Client: The target is an RNA-binding protein from Bacteria candidate phyla, with this sequence: MKFPERINRIVPRVLKGMDINVKLKNWRAVEKWEDIVGHNIAHHAQAVSVDSENLLVMVDNPVWQSQLFLMKSDILKKIQKYDVRIKDIKFRISDVPLRRRSNEKKKQT

The starting binder is: NLLERYMRLYYRKKPEFIRYLRRMLKRPSFTRRSIRELKRNKKRMTKEMDAIYEKAEELKAQQ

Here is the predicted structure of the unmutated complex.
Amino acid sequence: MKFPERINRIVPRVLKGMDINVKLKNWRAVEKWEDIVGHNIAHHAQAVSVDSENLLVMVDNPVWQSQLFLMKSDILKKIQKYDVRIKDIKFRISDVPLRRRSNEKKKQT
Amino acid sequence: NLLERYMRLYYRKKPEFIRYLRRMLKRPSFTRRSIRELKRNKKRMTKEMDAIYEKAEELKAQQ
């Protein structure tokens, strides 16, 4: 039995052979959403998921949804600097309140 | 022997870890919850694998 290879060498090799890197890179758009659109917009609109081509943003009212839709082209340009393959942003109205969450605020302090 | 036991454990756990990563990463979309879960579990499993490797490496050096 030969001595094994370290897992940190194996995992990148396995992942490189999958169509995963695009979705993982696209997650950067969720991480950087507030930096891209600003704190005020981020209070009303939360990036929640990605797939290989789309960013999904949940919005708390139709007025903000319309405003963000008009800004879509500009937001898409800003997102591209984060090495993503996102082609479109879908804006959907949330039936539940959107809130910036921390684990401690969720616990009522 | 103890070295061989650690090496066999590593070889048994490796496909389990790879299978988990493949399952989680093949989902059509990622959410905050799914990414958080993936990062946490990947970190934990990596630590487990590294601990087994380092023990096997120690035992090999004692031969």

Consultant: All structures and binding outcomes here are computed predictions, not measurements.

Client: In the first trial, does the binder hold on more tightly with Tyr11Ile, Arg32Phe and Glu57Asp?

Consultant: Seemingly not; its predicted grip loosens, with no reliable placement on the target. In the starting design, Tyr11 and Arg32 hydrogen-bond to the target's backbone at Lys2 and Ala47, and Glu57 pairs with its Arg6. Isoleucine and phenylalanine side chains cannot make such bonds, and aspartate has less reach, so any swap could be responsible.

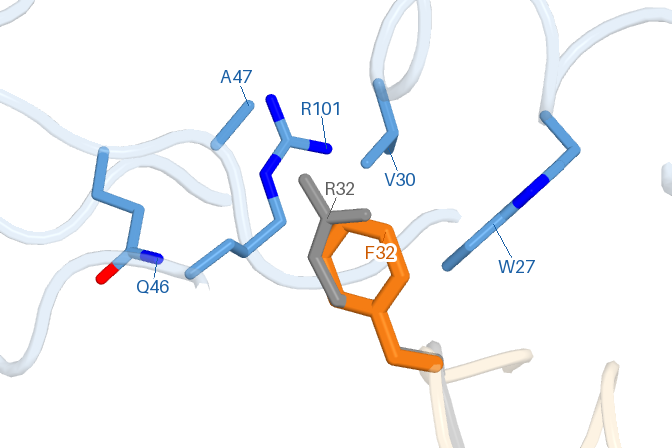
Arg32Phe near target Trp27 and Ala47, with the old side chain gray, the new one orange and target residues blue. Throughout, dashed lines are the polar contacts of just the one model drawn; a bond that most other predictions lack is treated as absent in the text.

Client: In which direction do Tyr11Phe, Ala56Asn and Glu57Asp push binding?

Consultant: Steeply downward, in a prediction that leaves the pose uncertain. Phenylalanine keeps a ring for the target's Met1 and Pro4 but lacks the hydrogen-bonding hydroxyl. Asn56 puts a polar group where alanine meets target Phe3, and the acid at 57 is shortened again.

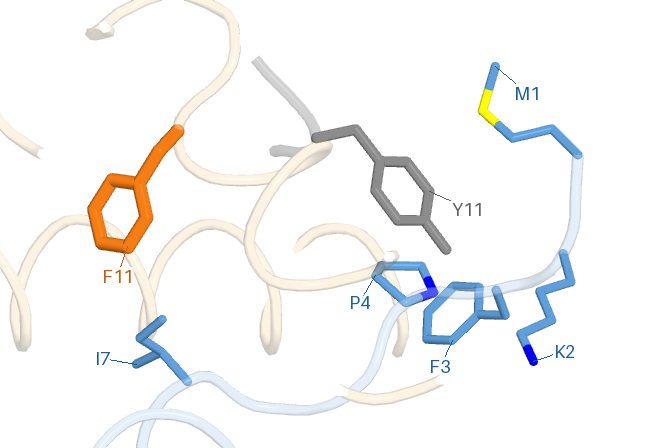
Tyr11Phe laid onto the earlier pose, near target Met1, Lys2 and Pro4.

Client: If we introduce Lys14Gly and Arg22Pro, should we expect improvement?

Consultant: No, expect a large decline, without a dependable pose. Both sit in the binder's first helix, against target Ile10 and Met18 respectively. Glycine and proline tend to destabilize helices, so the damage may extend beyond those contacts.

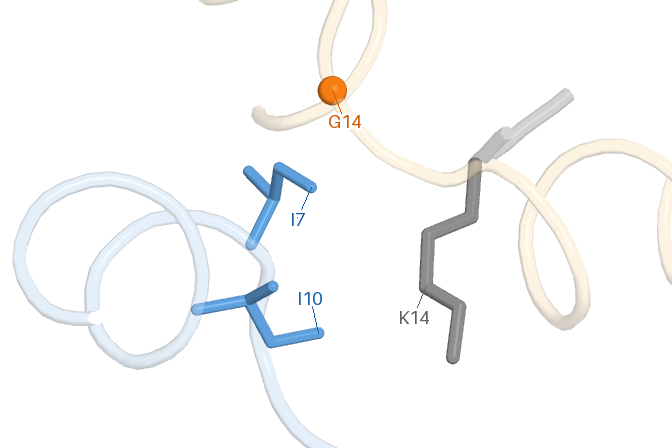
Lys14Gly laid onto the earlier pose, near target Ile7 and Ile10.

Client: Does the Ser29Thr, Ala56Val variant grip more tightly?

Consultant: Seemingly not; its predicted grip stays similar. In the binder's loop, Ser29 rests against target Asp51, whereas threonine only grazes that area. Position 56 trades target Phe3 for Pro4, and binder Tyr10 loses its bond to target Ile7. Some rearrangement appears tolerable, but the starting design remains the current lead.

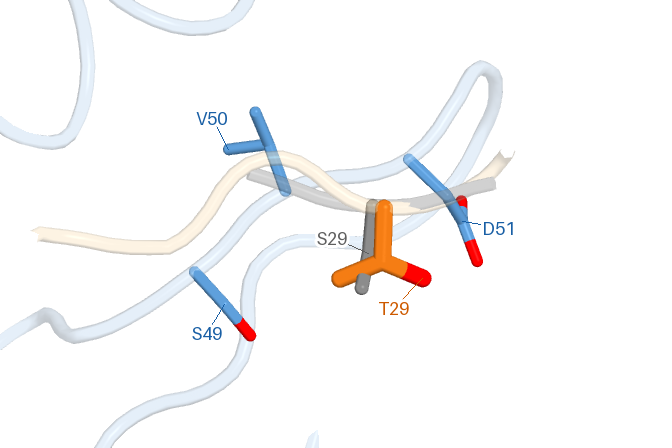
Ser29Thr beside target Ser49, Val50 and Asp51.

Client: Which way do Glu54Ser and Ala56Gln move binding?

Consultant: Downward, the prediction says. Both lie in the binder's second helix. Serine gives up a faint contact with target Arg6, while glutamine moves from target Phe3 to Pro4. Valine makes that same move without an overall penalty, so glutamine's size or polarity, or the missing acid, may matter more.

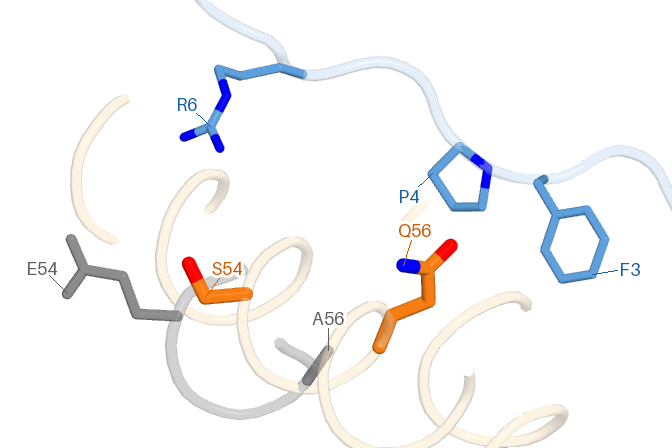
Ala56Gln and Glu54Ser with target Phe3, Pro4 and Arg6.

Client: Should we expect Arg22Glu and Lys26Arg to help?

Consultant: No, expect no meaningful change. Both original residues lean on target Met18. Glutamate keeps that contact, while Arg26 only brushes it. Since charge reversal is tolerated, position 22 probably contributes through the carbon stretch of its side chain.

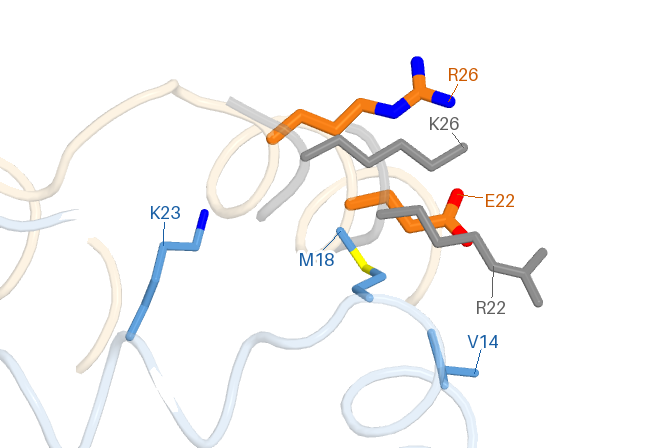
Arg22Glu and Lys26Arg around target Val14, Met18 and Lys23.

Client: Is the hold tighter with Met7Ile and Lys14Glu?

Consultant: Apparently not; the modelled hold stays similar. Isoleucine covers the same greasy target patch as methionine: Met1, Phe3 and Pro4. Glu14 still lies against target Ile10, suggesting that charge matters little there too.

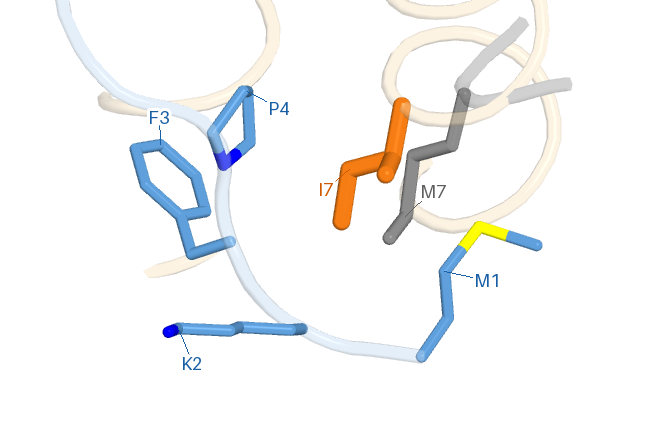
Met7Ile against target Met1, Phe3 and Pro4.

Client: Where do Arg22Ser and Tyr53Lys take binding?

Consultant: Downward in the prediction, and the pose becomes uncertain. Tyr53 spans the target from Phe3 to Arg6. Lysine lacks that broad ring and could bring positive charge near Arg6, while serine may be too short to reach target Met18.

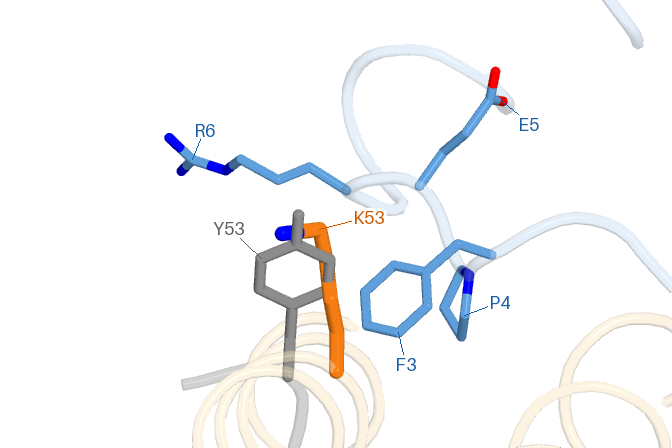
Tyr53Lys with target Phe3, Pro4, Glu5 and Arg6.

Client: Would Tyr10His, Ile35Gly and Lys60Asp improve the binder?

Consultant: No, expect a steep decline, with no trustworthy pose. Tyr10 hydrogen-bonds to the target's backbone at Glu5 and Ile7, which the shorter histidine may not reach. Glycine removes the side chain against target Trp27, and aspartate offers target Phe3 less carbon surface than lysine. Their effects cannot be separated.

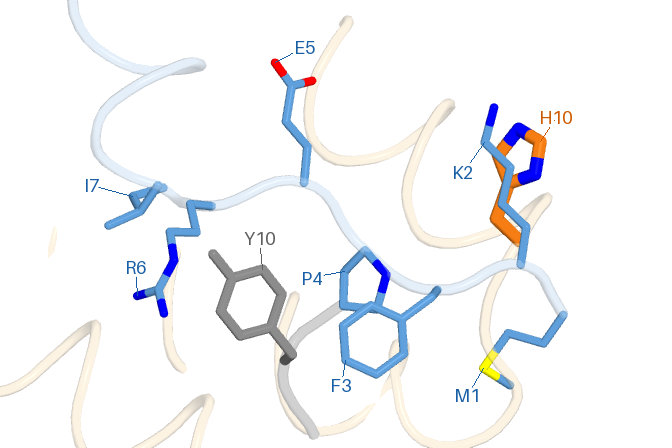
Tyr10His laid onto the earlier pose, beside target Met1 through Ile7.

Client: Does the variant with Leu3Lys, Lys26Gln and Tyr53Gln hold more tightly?

Consultant: Seemingly not; its predicted grip loosens. Gln53 gains a hydrogen bond to the backbone of target Pro4, but covers only that residue of tyrosine's broad patch. Position 3 loses a light touch on target Phe3, and position 26 leaves target Met18. The new bond apparently cannot repay the lost coverage.

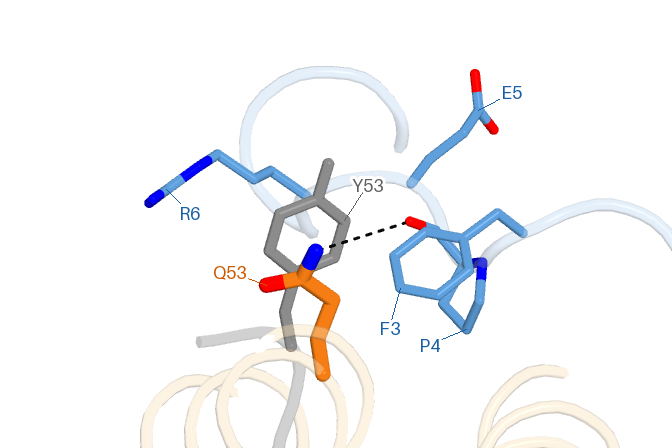
Tyr53Gln with target Phe3, Pro4, Glu5 and Arg6.

Client: In which direction do Tyr10Arg and Phe30Gly push binding?

Consultant: Sharply downward, as computed, with no settled placement. Arginine can donate hydrogen bonds, but its shape differs from tyrosine's. Glycine removes the ring lying against target Lys23, Leu24 and Trp27, and may loosen the binder's loop where its backbone bonds to target Val50.

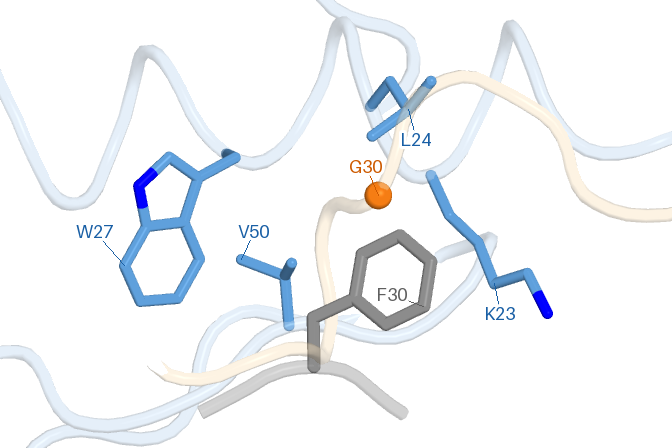
Phe30Gly laid onto the earlier pose, near target Lys23, Leu24, Trp27 and Val50.

Client: With Leu25Asp and Lys39Arg, should we expect improvement?

Consultant: Yes, a large improvement is expected, and this becomes the current lead. Leu25, at the end of the first helix, touches target Leu15, Ile20 and Leu24. Aspartate instead lies along target Met18 to Ile20 and hydrogen-bonds to the backbone at Asp19 and Ile20. An acid suits exposed backbone amides, even among greasy side chains. Binder Leu21 picks up target Leu15, and Arg39 preserves the salt bridge to target Glu31. The new bonds plausibly explain the gain, though neither swap is tested alone.

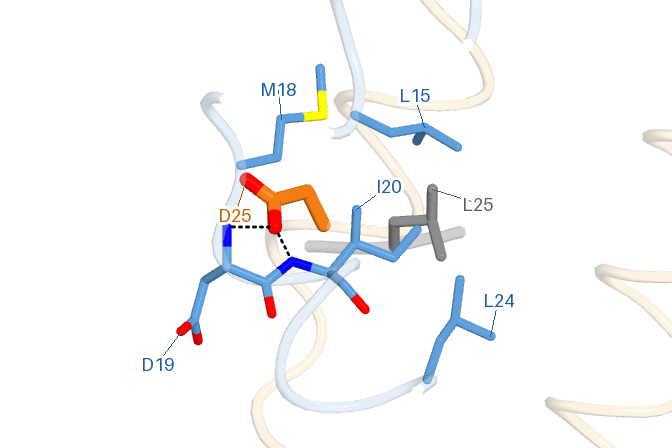
Leu25Asp among target Leu15, Met18, Asp19, Ile20 and Leu24.

Client: Do Leu3His, Leu38Val and Glu54Lys tighten the current lead's grip?

Consultant: Seemingly not; the predicted grip loosens greatly. His3 gains contact with target Phe3, but the shorter Val38 only skims target Ile20 and Leu24, where leucine fits closely. Lys54 loses a faint contact with target Arg6 and shares its charge. Poorer filling and less favorable charge may both contribute.

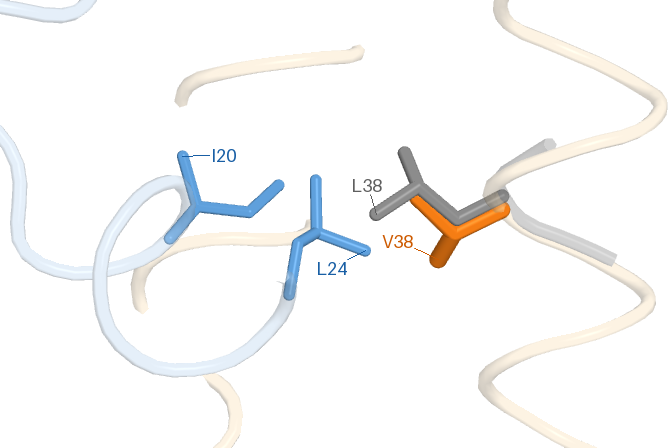
Leu38Val beside target Ile20 and Leu24.

Client: Which way does binding go with Tyr10Asp and Tyr53Phe?

Consultant: Far downward in the prediction, with no reliable pose. Asp10 lacks the ring and reach that tyrosine brings to target Pro4, Glu5 and Ile7. Phe53 keeps its ring and loses only a hydroxyl, so I suspect position 10 more, though that is an inference.

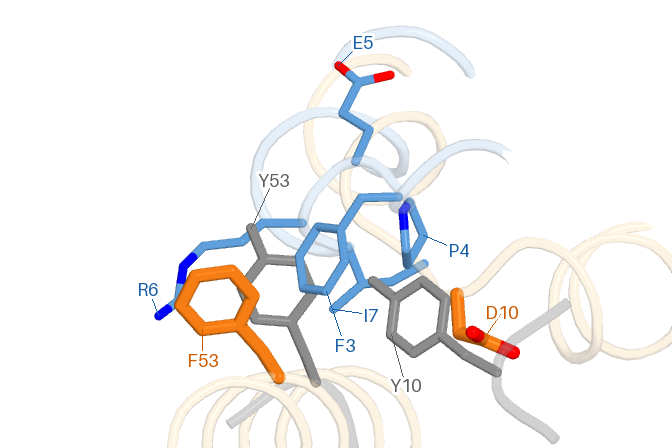
Tyr53Phe and Tyr10Asp laid onto the earlier pose, beside target Phe3 through Ile7.

Client: Should Pro28Gly, Phe30Gly and Arg32Glu make a better binder?

Consultant: No, expect a large decline, with a shifted pose. Gly30 keeps its backbone bond to target Val50 but loses the ring's contacts with Ile20 and Lys23. Glu32 stays against target Trp27 and gains a backbone bond to Val48, but drops a salt bridge to Glu104. The backbone bonds to target Lys23 pass from binder Asp25 and Arg27 to Gly28. The glycines probably leave the loop too flexible.

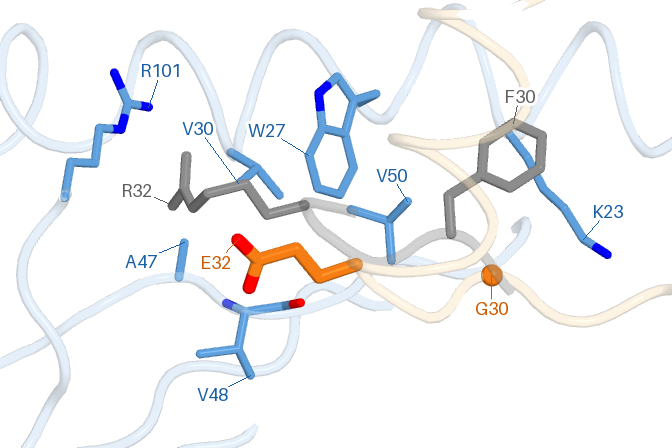
Phe30Gly and Arg32Glu with target Lys23, Trp27, Val48 and Val50.

Client: Does the Lys14Tyr, Phe30Tyr, Met49Leu variant hold on more tightly?

Consultant: Seemingly yes; its predicted grip tightens, making it the current lead. Each position keeps its target partners: Ile10 for Tyr14, Ile7 for Leu49, and Ile20, Lys23 and Val50 for Tyr30. Binder Tyr10 also settles against target Glu5. A snugger fit is possible, but the contacts do not clearly explain the gain.

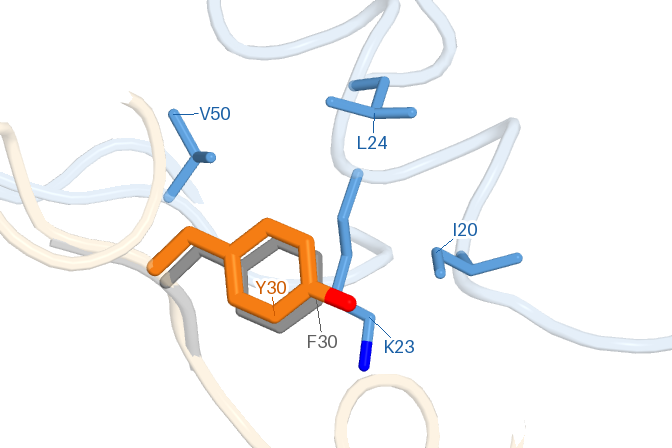
Phe30Tyr with target Ile20, Lys23, Leu24 and Val50.

Client: Which design is best overall?

Consultant: The one carrying Lys14Tyr, Leu25Asp, Phe30Tyr, Lys39Arg and Met49Leu, predicted to bind far better than the start, with a confidently modelled interface. Its sequence is: NLLERYMRLYYRKYPEFIRYLRRMDKRPSYTRRSIRELRRNKKRMTKELDAIYEKAEELKAQQ

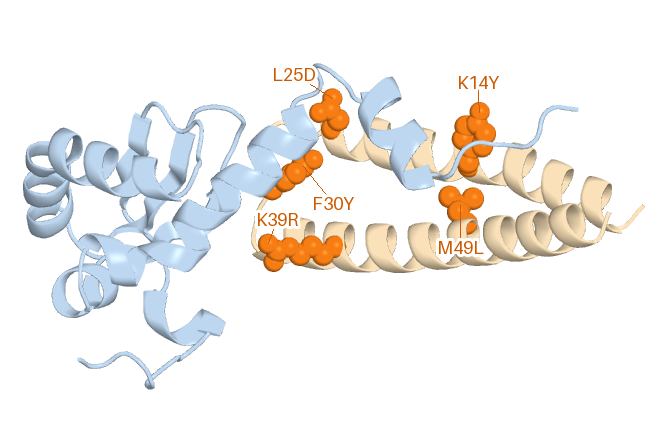
The final complex, with the target pale blue, the binder pale orange and the side chains that differ from the start as orange spheres.

Client: What does this target want from a binder?

Consultant: The predictions favor tyrosines at binder positions 10, 11 and 53 around the target's N-terminal stretch, with the first two bonding to its backbone. They favor nonpolar surface at 7, 14, 17, 18, 21 and 49, covering that stretch and the helix beyond it.

Around the binder's loop, they favor Asp25 for the target's backbone at Asp19 and Ile20, an aromatic ring at 30, and Ile35 and Leu38 against target Trp27, Ile20 and Leu24. Glutamates at 54 and 57 suit target Arg6, and a positive charge at 39 suits target Glu31.

Charge seems negotiable at 14 and 22. Avoid glycine or proline in the contacting helices, glycine at 30, polar replacements at 56, and shortening side chains that fill greasy patches. Since the swaps always come in groups, each preference remains an inference.